A tryptophan set in a loop, two places before a histidine, is the landmark of this site on a glutaredoxin family protein from Burkholderiaceae. The binder is an antibody Fv with heavy and light chains. All structures and outcomes here come from computation, not measurement.

Target sequence: MKNAAAAAAPLLTLYSRAWCHLCEEMLTELEPLVRAFGARVEVVDVDADPALVECYDELVPVLVYEGVELSRYRLDAERVRAALATRAA

Starting design: VH: QVQLVQSGSELKKPGASVKVSCKASGYTFTRYSIHWVRQAPGQGLEWMGWISTLTGKPTYADDFKGRFVFSLDTSVSTAYLQISSLKAEDTAVYYCARDPMKPGGKEYWGQGTLVTVSS VL: DIVMTQSPLSLPVTPGEPASISCKSSQSLLDKYFGIIKLAWYLQKPGQSPQLLIYWVSNRASGVPDRFSGSGSGTDFTLKISRVEAEDVGVYYCKQDLRLYAFGQGTKLEIK

Numbering runs sequentially along each chain. Each candidate is compared with the parent sequence, the best design up to that point.

## Light position 34

What does light F34→N do in CDR-L1?

It is predicted to be harmful. The phenylalanine lies against target S16, R17, A18, V43 and D45, whereas the asparagine candidate cannot be placed reliably. A small amide probably cannot cover this stretch of strand and loop as a broad ring does.

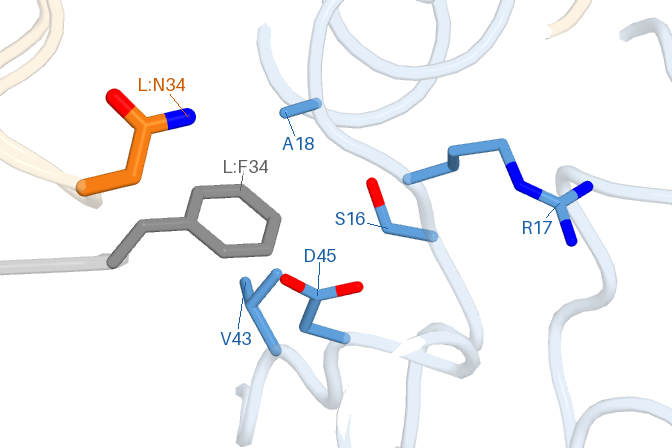
Light F34→N beside target S16, R17, A18, V43 and D45, with the old side chain gray, the new one orange and target residues blue. These views use one predicted model apiece and draw its polar contacts as dashes; the text goes by what most predictions agree on, which may be fewer bonds.

## Heavy position 102

How does heavy K102→F, in CDR-H3, fare?

This candidate comes out behind in the prediction. The lysine rests against target W19, the landmark tryptophan. Two aromatic rings can pair well, but no dependable pose emerges, so the contacts leave the loss unexplained.

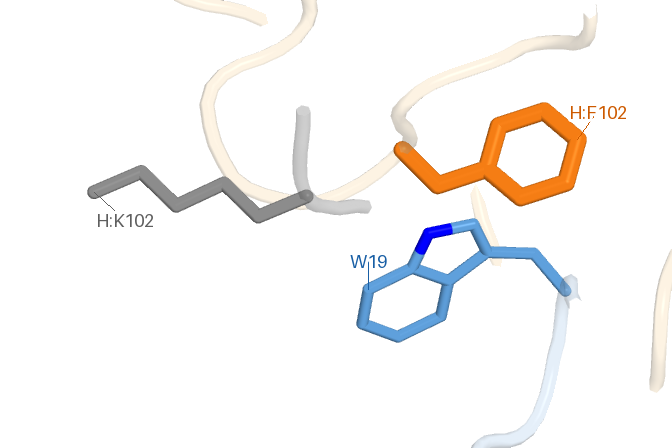
Heavy K102→F near target W19, with the candidate laid onto the parent's pose.

## Heavy position 101

Does heavy M101→F change the outlook?

A weaker binder is expected. The CDR-H3 methionine only grazes target W19, and with phenylalanine the arrangement of the complex is uncertain. This particular ring may fit poorly in the starting interface, which need not hold for every aromatic residue.

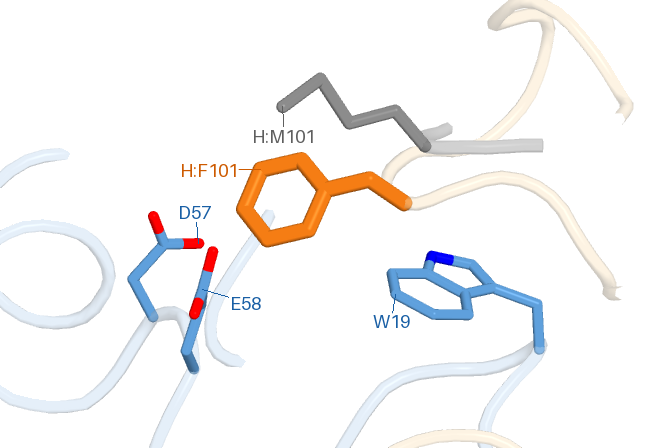
Heavy M101→F with target W19, D57 and E58.

## Heavy 57 and light 33

What follows from pairing heavy K57→N with light Y33→E?

Together they are predicted to be harmful. In the parent sequence, the CDR-H2 lysine forms a salt bridge with target E25, and the CDR-L1 tyrosine leans on target L27 and V43. The candidate has no trustworthy pose. Removing a charge pair or putting an acid beside hydrophobic residues could each be responsible.

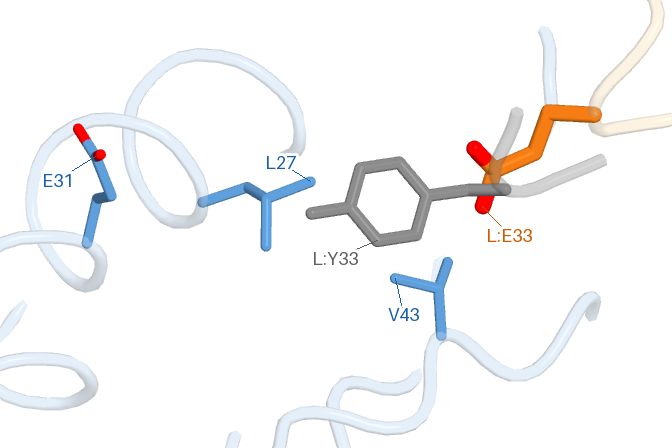
Light Y33→E with target L27, E31 and V43.

## Heavy 31 and 103, light 34

How do heavy R31→E, heavy P103→Y and light F34→S perform together?

They come out behind in the prediction, with no settled placement. The substitutions reverse the CDR-H1 charge that pairs with target E58, replace a CDR-H3 proline lying against target W19, and remove the light F34 ring. The last echoes light F34→N, but the effects cannot be separated.

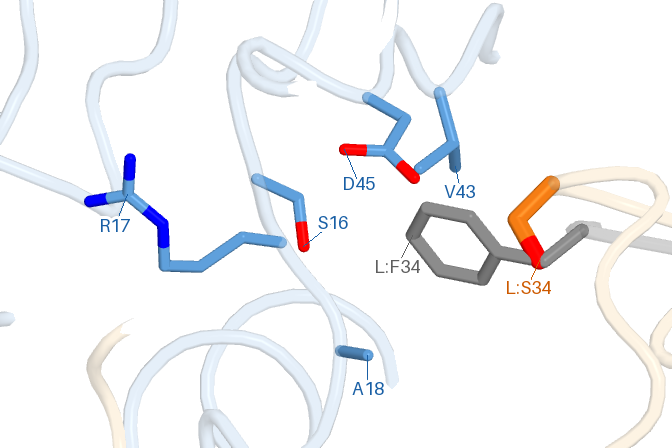
Light F34→S with target S16, R17, A18, V43 and D45.

## Heavy position 31

What about heavy R31→T alone?

The candidate is expected to be a weaker binder, so the starting design remains the parent sequence. Arginine lies against target E58 and forms a salt bridge with it, which short, neutral threonine cannot do. That may matter in this parent, though the new pose is too uncertain to tell.

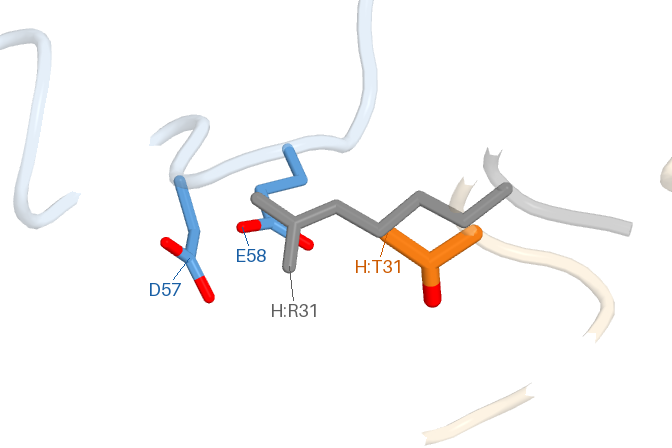
Heavy R31→T with target D57 and E58.

## Heavy position 52

What is the effect of heavy S52→V in CDR-H2?

It comes out far ahead in the prediction and becomes the parent sequence. Serine only brushes target L22, while valine nestles against H21, L22 and E25 on the target's helix. Its branched, nonpolar side chain plausibly fills space that serine leaves open.

The pose also shifts. Heavy T55 now touches and hydrogen-bonds to target E25, and heavy R31 trades its salt bridge with target E58 for a hydrogen bond to that residue's backbone. Heavy K57 loses its salt bridge to target E25, and heavy H35 its packing against target H21.

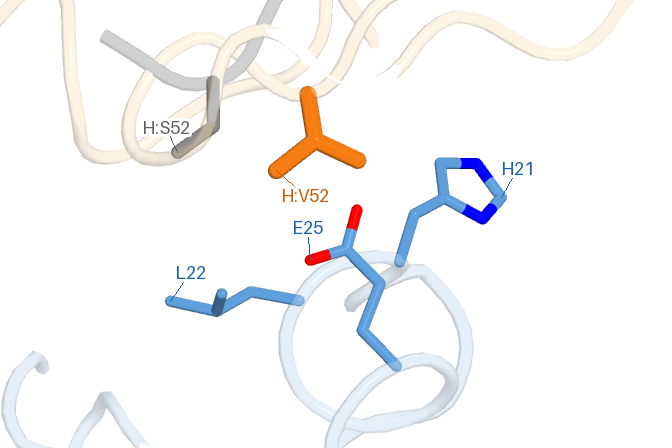
Heavy S52→V with target H21, L22 and E25.

## Heavy 101 revisited

How does heavy M101→W fare in this parent sequence?

It is predicted to be helpful and is kept. Methionine now contacts target R17, and tryptophan retains that contact while reaching target E58 and V60. Heavy D99 also gains a hydrogen bond to target H21. The wide indole seems to span the two target loops. Phenylalanine was tried before the pose shifted, so its different result may reflect the setting as much as the ring.

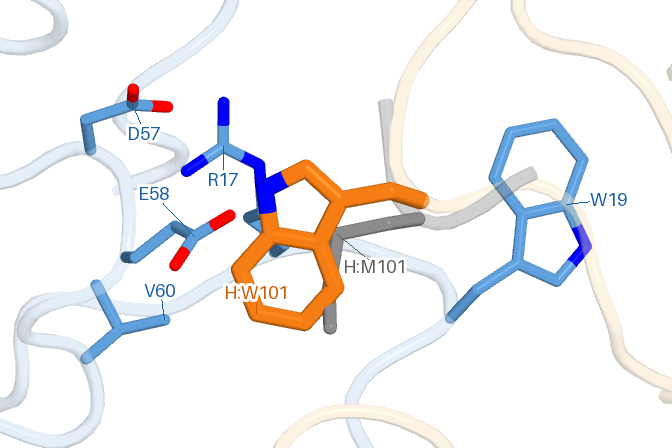
Heavy M101→W with target R17, W19, D57, E58 and V60.

## Heavy 54 and 100

What happens when heavy L54→Y joins heavy P100→I?

A stronger binder is expected, and both substitutions carry forward. In CDR-H2, leucine touches target L22 and has a backbone hydrogen bond to target R74. Tyrosine lacks that bond but lies against target L22, Y73 and R74. In CDR-H3, isoleucine meets target W19 as proline does. Heavy Y32 also gains contact with target E58, and heavy P103 with target W19. Broader packing is a likely reason, though neither substitution can take the credit alone.

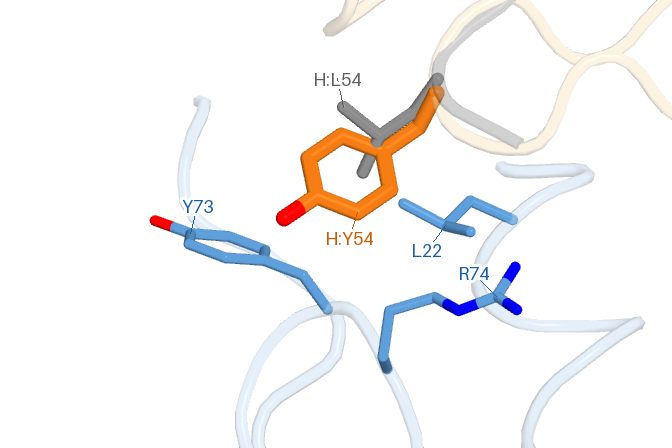
Heavy L54→Y with target L22, Y73 and R74.

## Heavy 57, light 34 and 55

Where does a candidate with heavy K57→N, light F34→H and light Y55→E land?

It comes out behind in the prediction. The asparagine adds a hydrogen bond to target E25, the histidine adds one to target D45, and light K38 gains contact with target A18. However, light 34 loses target V43, and framework position light 55 no longer holds target W19. The new polar bonds apparently fail to repay the lost aromatic packing.

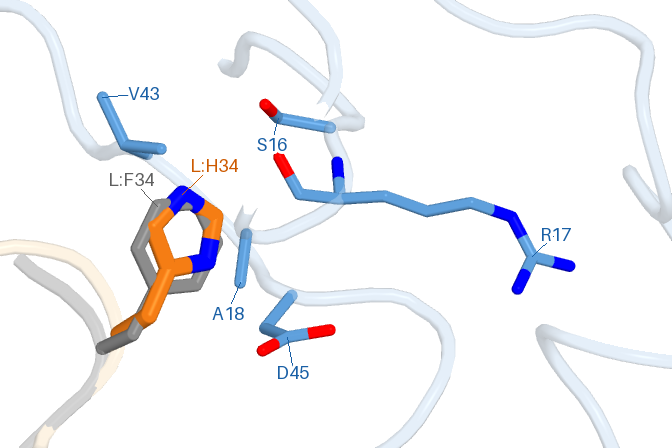
Light F34→H with target S16, R17, A18, V43 and D45.

## Heavy 33 and light 55

What comes of heavy S33→G with light Y55→L?

This candidate is expected to be a much weaker binder. The parent's CDR-H1 serine sits against target H21 and its light Y55 against target W19, but the candidate finds no reliable pose. Glycine may loosen the loop, and leucine may be a poor stand-in for a flat ring. Their shares are unknown.

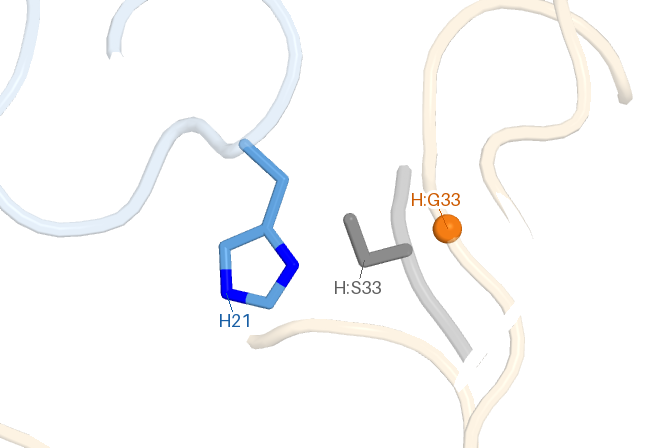
Heavy S33→G with target H21.

## Light position 33

Does light Y33→N make a difference?

It is predicted to be harmless but brings no clear gain, so the parent sequence stays. Asparagine keeps the tyrosine's contact with target V43 and gives up target L27, suggesting that the reach to L27 is dispensable.

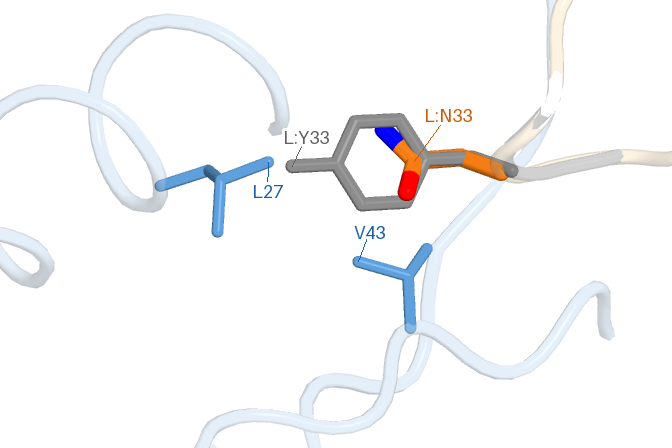
Light Y33→N with target L27 and V43.

## Heavy 99, light 33 and 97

How do heavy D99→E, light Y33→T and light D97→E fare as a set?

The set comes out ahead in the prediction and is adopted. At heavy 99 in CDR-H3, the parent's aspartate touches target W19 but no longer bonds to target H21. Glutamate does both, perhaps through its extra length. Light T33 keeps only target V43, and light E97 in CDR-L3 preserves a hydrogen bond to target W19.

Elsewhere, heavy K102 gains a salt bridge with target E58, and heavy R31 meets target L59 while losing a hydrogen bond to the backbone of target V60. Heavy S33 and light Y101 stop packing against target H21. No single substitution can be credited.

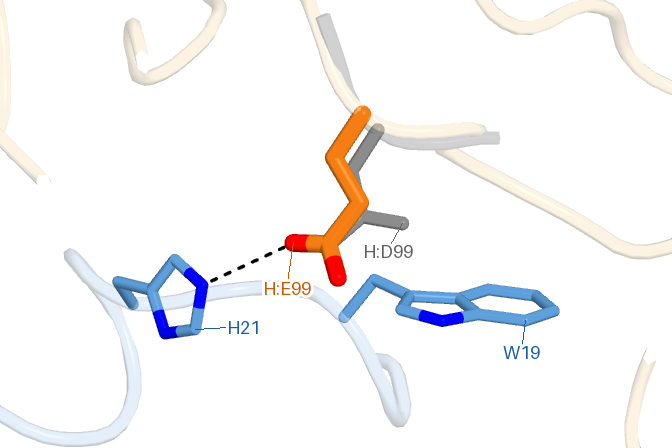
Heavy D99→E with target W19 and H21.

## Heavy 31 revisited

What does heavy R31→Q do here?

It comes out about level in the prediction and is not kept. Arginine's contacts with target L59 and Y73 give way to a hydrogen bond from glutamine to the backbone of target E58, while heavy Y32 stops packing against that glutamate. Arginine no longer has the salt bridge it had when threonine was tried, which may make it easier to replace.

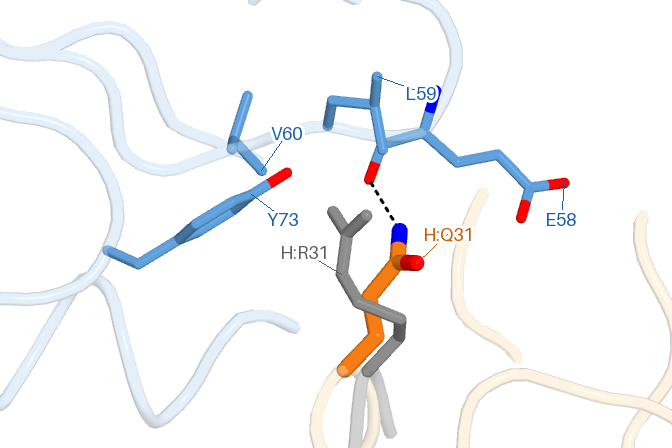
Heavy R31→Q with target E58, L59, V60 and Y73.

## Another ring at heavy 101

How does heavy W101→Y compare?

Binding is expected to be about as strong, and tryptophan stays. The indole touches target R17, W19, C20, E58 and V60. Tyrosine loses W19 and V60 but hydrogen-bonds to the backbone of target E58, possibly offsetting its smaller surface in a way that a phenylalanine side chain cannot.

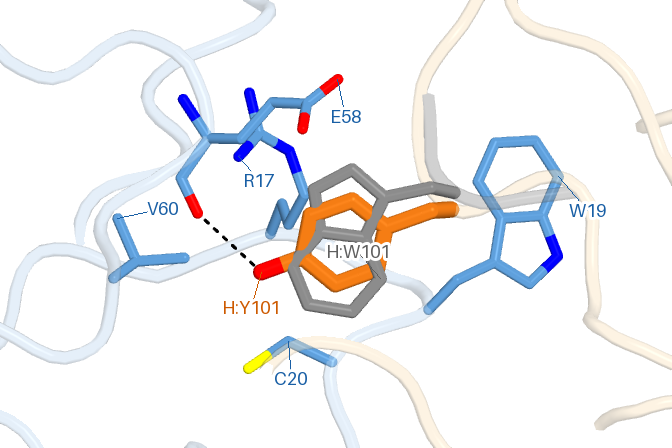
Heavy W101→Y with target R17, W19, C20, E58 and V60.

## Light position 36

What is the result of light I36→V in CDR-L1?

The substitution is predicted to be harmless, with no advantage, and is left out. Isoleucine only skims target A18 and valine makes no lasting contact, so there is probably little to lose.

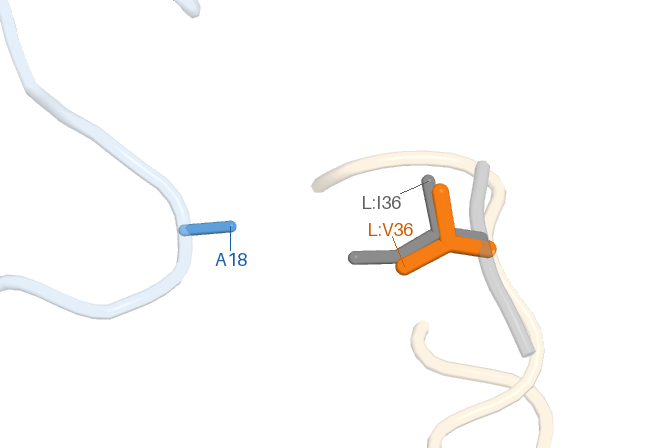
Light I36→V with target A18.

## The resulting design

The best design combines heavy S52→V, L54→Y, D99→E, P100→I and M101→W with light Y33→T and D97→E. It comes out far ahead of the start in the prediction, and its interface is modelled with confidence.

Final sequence: VH: QVQLVQSGSELKKPGASVKVSCKASGYTFTRYSIHWVRQAPGQGLEWMGWIVTYTGKPTYADDFKGRFVFSLDTSVSTAYLQISSLKAEDTAVYYCAREIWKPGGKEYWGQGTLVTVSS VL: DIVMTQSPLSLPVTPGEPASISCKSSQSLLDKTFGIIKLAWYLQKPGQSPQLLIYWVSNRASGVPDRFSGSGSGTDFTLKISRVEAEDVGVYYCKQELRLYAFGQGTKLEIK

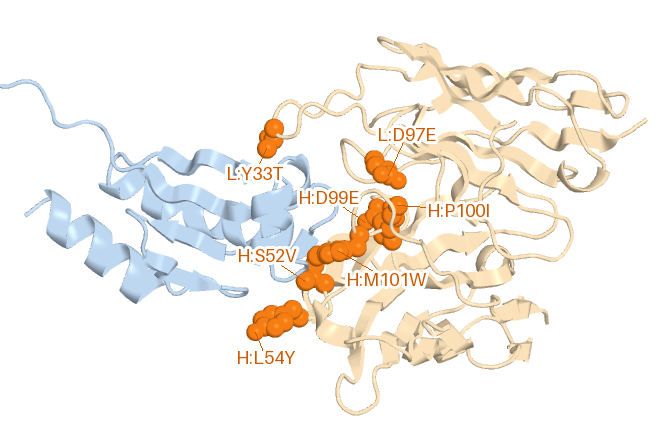
The whole final complex, with the target pale blue, the binder pale orange and side chains that differ from the start as orange spheres.

## What this target wants

The predictions favor enclosing target W19 with nonpolar and aromatic side chains, here heavy I100, W101 and P103 and light Y55 and W56. Glutamates at light 97 and heavy 99 supply hydrogen bonds to target W19 and H21 respectively.

Against the target's helix, they favor a small branched hydrophobic residue at heavy 52, the largest predicted gain, flanked by rings at heavy 50 and 54. Heavy 101 suits tryptophan or tyrosine between target R17 and E58, and light 34 does best with phenylalanine. Heavy 31, light 33 and light 36 tolerate some change once the pose has shifted.

The predictions argue against polar replacements for light F34 and, less certainly because the evidence comes from combinations, against losing the light Y55 ring. Extra hydrogen bonds appear to be a poor trade for that aromatic packing.